The target is SsgA, a sporulation and cell division protein from Streptomycetaceae.

Target sequence: MTEPPDVEALRVPTTAFVMLARDDGAMVAAELVYRPQDCLAVGVALLGPGGTKVVWTFAWELLARGLMGPAGDGDIIVRPAPGPVAGVEVALVAPSVAALRLPACDVATIVRRIRARDGVDEHRIAPALDRELAAITNSV

Starting nanobody, numbered sequentially along the chain: QLQLVESGGGLVQAGGSMRLSCAASGSTSGYTMGWHRQAPGKQRELVAAIRGSIIIQNDSVKGRFTISRDNTKNTVYLQMNSLKVEDTAVYYCARLTEPFAPPDYWGQGTQVTVSS

Predicted complex (target, then binder):
């Protein structure tokens, strides 16, 4: 007899580059998590120094918009990040310097799965997002 | 100099609730504000932090504790529900420049004691 798992959560294993105030940064194991019971949010679970597990929780639509160009809410900015592998940066607005860099393909994967689950019937932005998600996830 | 003053601590029975407040002497707009705790014989650990719409939270308090802020009062709150004896600690308000680095300002701390 198995215990019931959290079968409703969408999880995408990933790695994150955690940018610190100095030139220091660290690659950490991470997981993108979406739970239908918190349907407007996405979590970025990080295994921090000393084994501490912390979760960054914010609106999933910021990740979706941030795949296409800078998107923010006055306190954070999500945007495409250049590099050898395409990325998405989740940054706190100045004077803070903390940021996460996530692989764009993993961000696109969870955004695509969230949209498929919620049955989105959006207008102008949704078709452009669908094309961008397909391009990102297929280019690997 | 920024000063952070905690209030709202005290004695509470297990299963109870408590709200901590942190008043700042100046604007904390644009900064990550947070709560840390230190239990007897343990190292100080992050409980939760907030920067606008982003919440950073220790997995150990998920579903029980809620951080919030009122920018008009320069005040940060920690609502603690379903309290357990292991939540007994001194709780410190802090201003963070980075989620994983030491805060640059600390409050004096407020004791929270959860009795069985």
């Amino acid at each position: 007899m198995t215990e019931p798992p959290d079968v409703e959560a969408l999880r995408v294993p990933t790695t994150a580059f955690v940018m610190l105030a100095r030139d220091d940064g660290a690659m950490v194991a991470a997981e993108l998590v979406y739970r239908p019971q918190d349907c407007l949010a996405v979590g970025v679970a990080l295994l921090g120094p000393g084994g501490t597990k912390v979760v960054w929780t914010f609106a999933w639509e910021l990740l979706a918009r941030g795949l296409m160009g800078p998107a923010g809410d006055g306190d954070i900015i999500v945007r495409p990040a250049p590099g050898p592998v395409a990325g998405v940066e989740v940054a706190l607005v100045a004077p803070s310097v903390a940021a996460l860099r996530l692989p764009a393909c993993d961000v696109a994967t969870i955004v695509r799965r969230i949209r498929a689950r919620d049955g989105v019937d959006e207008h102008r932005i949704a078709p452009a997002l669908d094309r961008e998600l397909a391009a990102i996830t297929n280019s690997v | 100099q920024l000063q952070l003053v905690e209030s709202g601590g005290g004695l509470v029975q297990a299963g109870g609730s408590m709200r901590l407040s942190c008043a700042a002497s100046g604007s904390t707009s644009g900064y990550t504000m947070g709560w840390h705790r230190q239990a007897p014989g343990k190292q100080r650990e992050l409980v939760a932090a907030i920067r606008g719409s982003i919440i950073i939270q220790n997995d150990s308090v998920k579903g029980r504790f809620t951080i919030s802020r009122d920018n008009t009062k320069n005040t940060v709150y920690l609502q603690m529900n379903s309290l357990k004896v292991e939540d007994t600690a001194v709780y410190y308000c802090a201003r963070l420049t980075e989620p994983f680095a030491p805060p640059d300002y600390w409050g004096q701390g407020t004791q929270v004691t959860v009795s069985s």

All structures and changes in binding described here are predictions, not measurements.

The binder's CDR3 residue T97 grazes target S96, while its neighbor E98 rests against target L20 and V97. On a budget that covers only better binders, does T97L/E98L qualify?

It doesn't; predicted binding is flat, and the starting design remains the current lead. L97 brushes target S96 and A98, and L98 meets target L20, A21 and A98, with no evident benefit from the added hydrophobic surface.

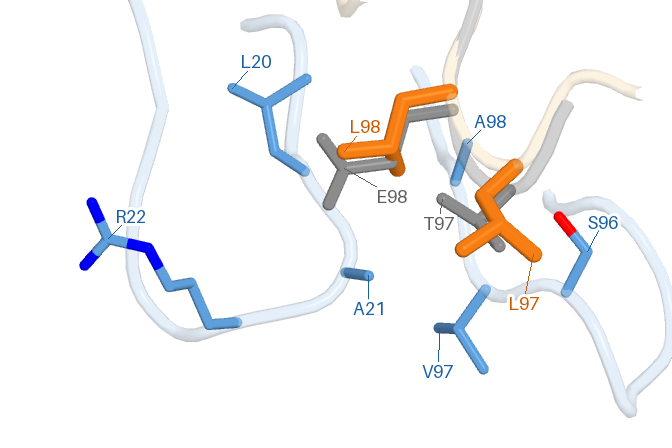
T97L/E98L near target L20, A21, S96 and A98, with old side chains gray, new ones orange and target residues blue. Dashes in these pictures mark polar contacts in a single prediction; some don't hold up in repeat predictions, and the text doesn't count them.

Does E98D, which shortens the glutamate lying against target L20 and V97, weaken binding?

No, it greatly strengthens predicted binding and becomes the current lead. D98 hydrogen-bonds to the backbone of target V97, and binder R51 gains a salt bridge with target D75. The shorter side chain probably positions its carboxylate better against this target loop.

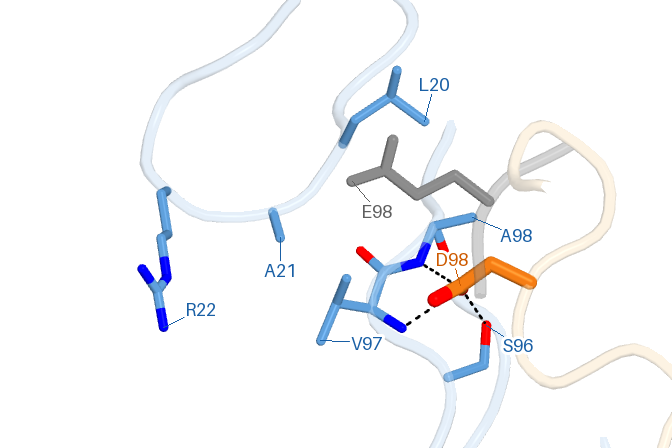
E98D beside target L20, S96, V97 and A98.

Binder T97 now leans on target P95. If T97L went in alone, would the complex be more or less stable?

About equally stable, by prediction, so the mutation is not kept. L97 retains that contact and adds a backbone hydrogen bond to target S96, apparently to little effect.

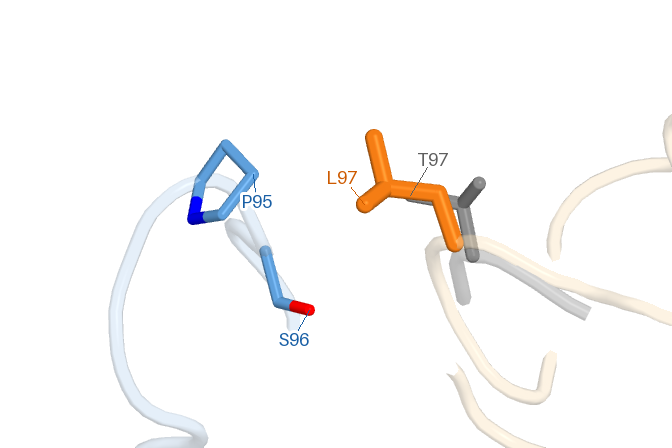
T97L beside target P95 and S96.

In CDR2, I54 nestles among target W56, F58, I76 and L92. Is I54L an improvement or a regression over the current lead?

A predicted improvement, and it is carried forward. L54 touches the same residues, so the contacts alone don't explain the gain. Leucine, which branches farther from the backbone, may fit this hydrophobic patch more comfortably.

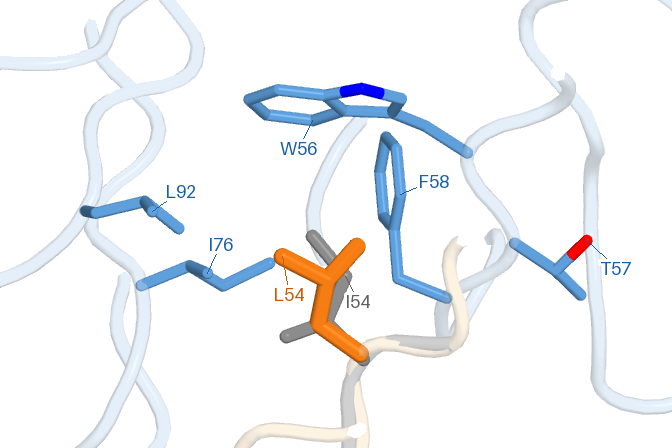
I54L among target W56, F58, I76 and L92.

Could L54G, which removes the side chain touching target W56, F58, I76 and L92, weaken the interaction?

Yes, predicted binding falls sharply, and leucine stays. G54 only skims target W56 and T57. Glycine probably leaves the hydrophobic patch unfilled, and it may also loosen CDR2.

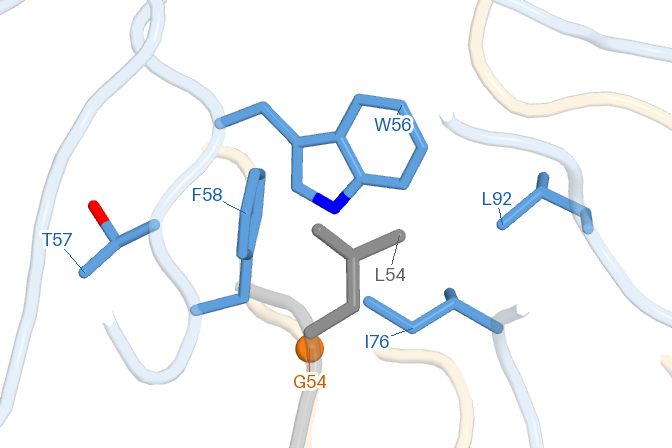
L54G among target W56, T57, F58, I76 and L92.

With L54 in place, binder T97 still contacts target P95. After T97L, how well does this binder bind?

Probably about as well as before, so the current lead stands. L97 lies against both target P95 and S96, but the broader contact brings no clear predicted gain.

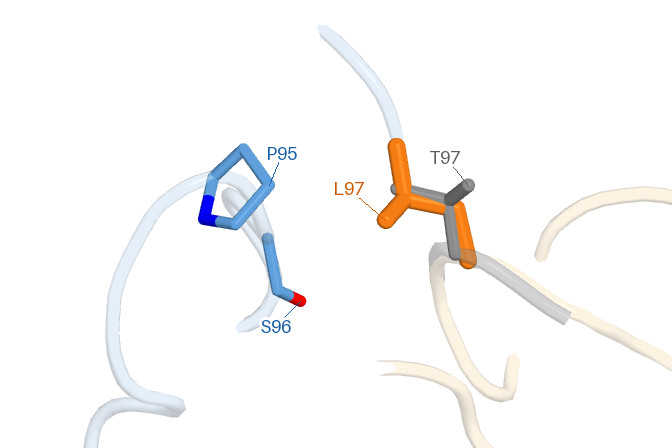
T97L next to target P95 and S96.

N58 in CDR2 makes only glancing contact with target K53. If only improvements are worth paying for, does N58H qualify?

It doesn't; predicted binding goes down, and asparagine is retained. H58 settles against target T52, which does not account for the loss. The bulkier ring may be awkward here.

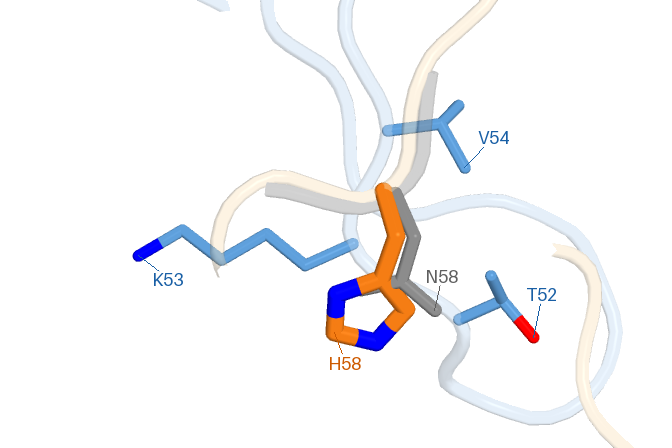
N58H near target T52, K53 and V54.

P99 in CDR3 sits against target L92 and A98. Does P99F weaken binding?

Yes, by a large predicted margin, so proline stays. F99 contacts target W56 instead, while binder R51 loses its salt bridge to target D75 and binder T97 leaves target P95. Proline's compact, rigid ring may hold CDR3 in a shape that supports these contacts.

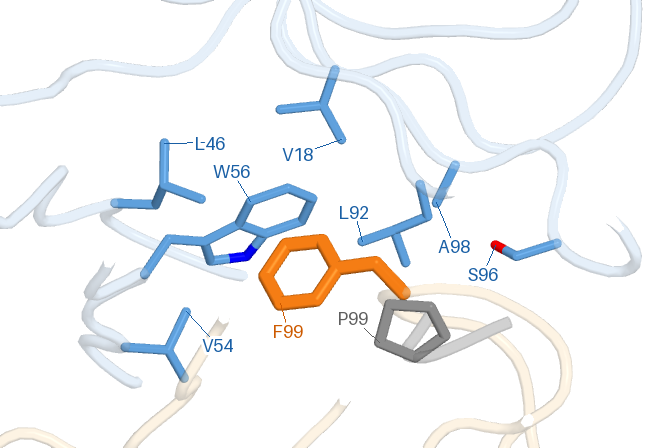
P99F near target W56, L92 and A98.

S53 in CDR2 hydrogen-bonds to target D73. With S53K, would the complex be more or less stable?

It is modelled as about equally stable, and serine is kept. K53 trades the hydrogen bond for light contact with target T57, F58, D73 and D75. No salt bridge appears despite the nearby acids, perhaps because lysine stays mobile.

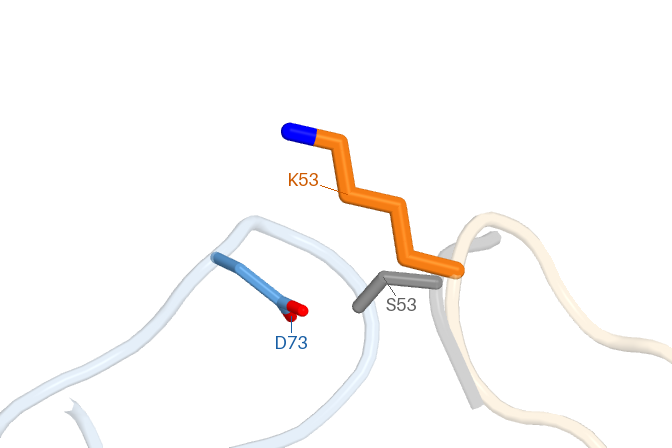
S53K beside target D73.

In the current lead, D98 touches and hydrogen-bonds to target S96, and also bonds to the backbone of target V97 and A98. Is D98I an improvement or a regression?

A predicted regression, and it is dropped. I98 rests on target L20, but its side chain cannot form hydrogen bonds, which is the likely cost.

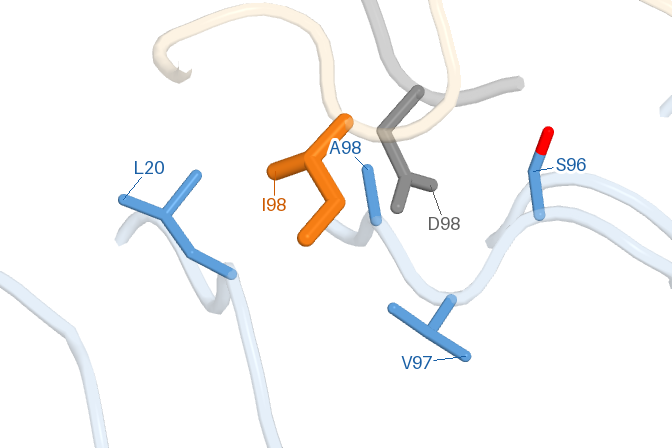
D98I near target L20, S96, V97 and A98.

Binder L54 spans target W56, F58, I76 and L92. Could L54V weaken the interaction?

Yes, it is expected to, so leucine remains. V54 reaches target I76 and L92 but neither aromatic ring. Hydrophobicity seems insufficient here without enough length.

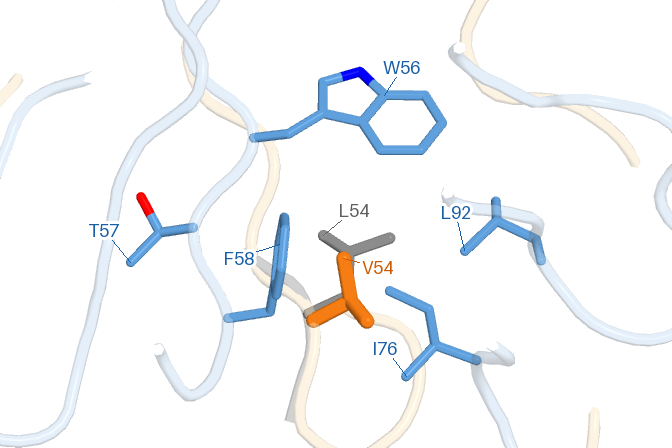
L54V among target W56, F58, I76 and L92.

Q57 in CDR2 shares a backbone-to-backbone hydrogen bond with target V55. After Q57I, how well does the binder bind?

Less well, according to the prediction, and the mutation is set aside. The backbone bond survives, but binder R51 loses its salt bridge to target D75. The harm may be indirect, through a shift in how CDR2 sits.

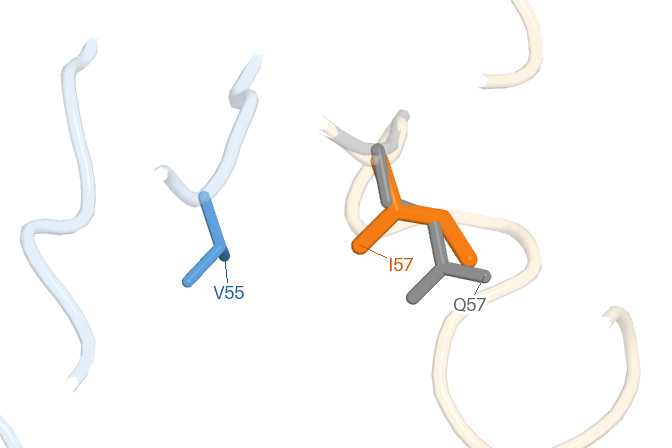
Q57I beside target V55.

T32 in CDR1 has no consistent contact with the target, and binder T97 rests on target P95. With funds only for tighter binders, does T32V/T97L qualify?

It qualifies; predicted binding goes up, and both mutations join the current lead. V32 lightly touches target L92, while L97 contacts target P95 and S96, with a backbone hydrogen bond to the latter. Since T97L alone is neutral in the same background, V32 probably supplies the gain, by itself or together with L97, perhaps by extending the hydrophobic surface.

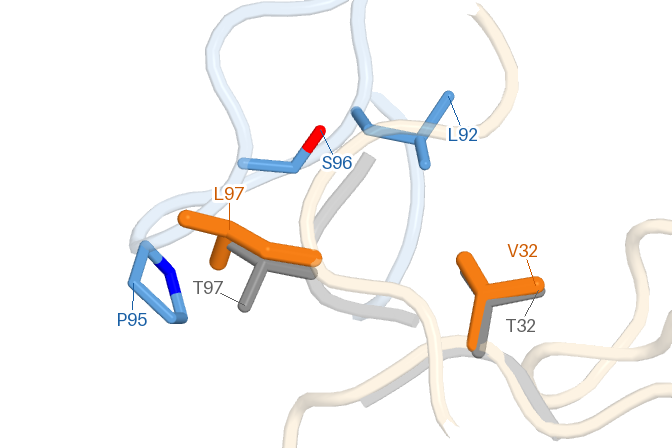
T32V/T97L near target L92, P95 and S96.

G52 in CDR2 just brushes target D75. Does G52M weaken binding?

Yes, it is predicted to, and glycine stays. M52 lies against target D75 and forms a backbone hydrogen bond with it, and binder S53 bonds to it too. However, binder L54 loses target F58, so the added contacts may come at the expense of more valuable hydrophobic packing.

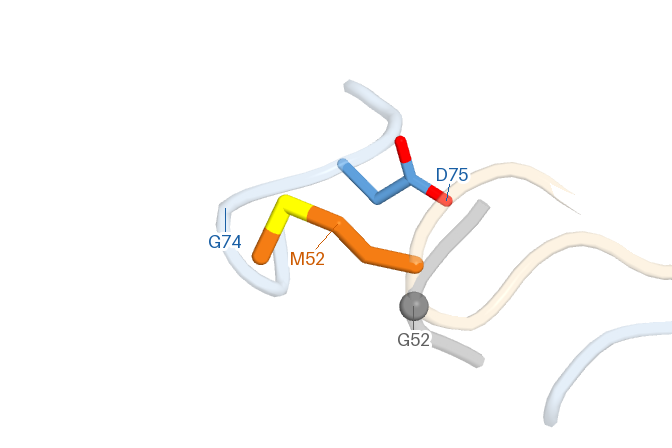
G52M beside target G74 and D75.

Binder S53 still hydrogen-bonds to target D73. If S53K joined V32 and L97 in the binder, would the complex be more or less stable?

About equally stable in the model, leaving the current lead unchanged. As in the earlier trial, K53 only grazes target T57, F58, D73 and D75, suggesting that the serine's hydrogen bond is dispensable.

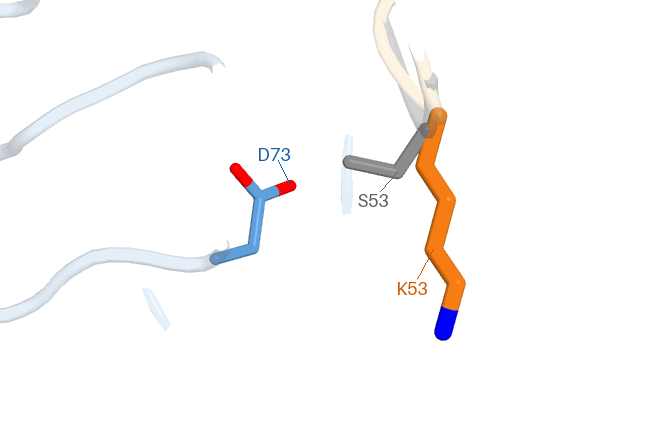
S53K next to target D73.

Binder I56 leans on target W56, while binder D98 now touches target A98 and hydrogen-bonds to the backbone of target A21. Is I56V/D98N an improvement or a regression?

A regression in predicted binding, so neither mutation is kept. V56 and N98 preserve the packing, but the hydrogen bond disappears, and binder P99 loses target L92 and A98. Either the smaller side chain or the missing charge could be responsible; this trial cannot separate them.

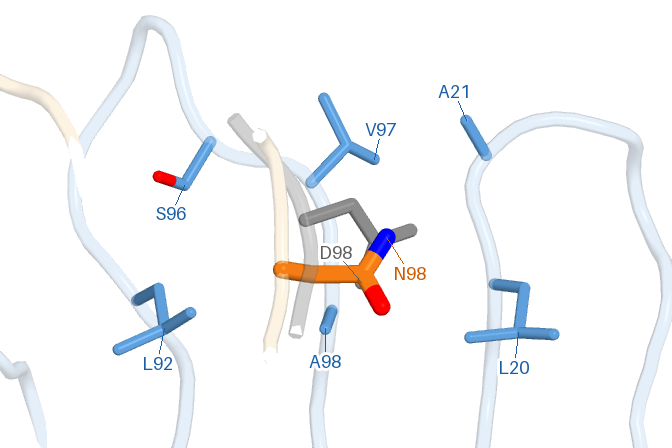
D98N near target A21, L92, S96 and A98.

Binder L97 contacts target P95 and S96, with a backbone hydrogen bond to the latter. Could L97P weaken the interaction?

Yes, the computed interaction is weaker, and leucine is retained. P97 keeps a backbone bond to target S96 but gives up the packing. Proline may also constrain CDR3 unfavorably.

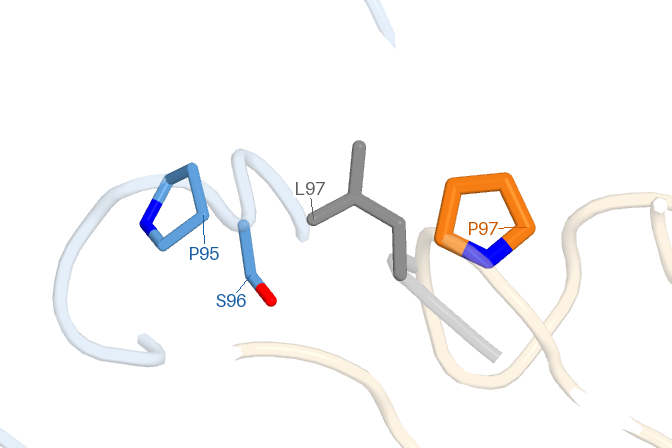
L97P beside target P95 and S96.

The best design overall is T32V/I54L/T97L/E98D, predicted to bind far better than the start, with a confidently modelled interface.

Final sequence: QLQLVESGGGLVQAGGSMRLSCAASGSTSGYVMGWHRQAPGKQRELVAAIRGSLIIQNDSVKGRFTISRDNTKNTVYLQMNSLKVEDTAVYYCARLLDPFAPPDYWGQGTQVTVSS

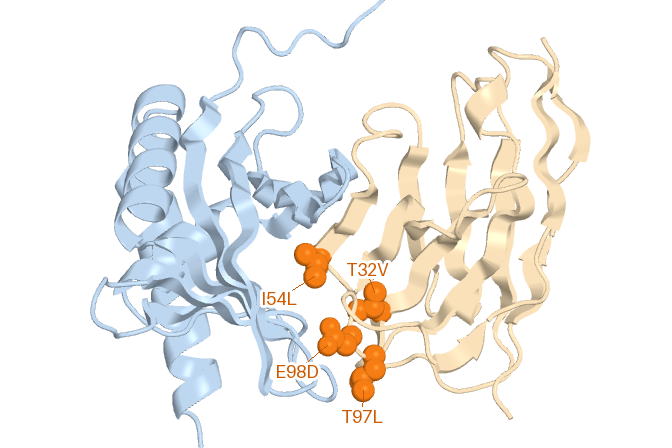
The final complex, with the target pale blue, the binder pale orange and the side chains that differ from the start as orange spheres.

The predictions favor a binder that grips SsgA through CDR2 and CDR3. Binder I55, Q57 and framework D59 pair backbone to backbone with target T57, V55 and K53, while binder R51 forms a salt bridge with target D75. Binder position 54 needs a hydrophobic side chain that covers target W56, F58, I76 and L92, and leucine is the best of those tried.

In CDR3, the predictions favor aspartate at 98, short and able to hydrogen-bond to the target backbone, although its partner varies between models. They also favor proline at 99, beside the untested F100, which lies among target V18, L20, L46, W56, A98 and L100. Valine at binder position 32 helps in combination with leucine at 97, and position 53 accepts serine or lysine.

The changes to avoid in the binder are above all glycine at 54 and phenylalanine at 99. Predicted binding also suffers with G52M, L54V, Q57I, N58H, L97P, D98I and the pair I56V/D98N. On this surface, preserving the hydrophobic fit and well-placed polar bonds appears to matter more than adding contacts.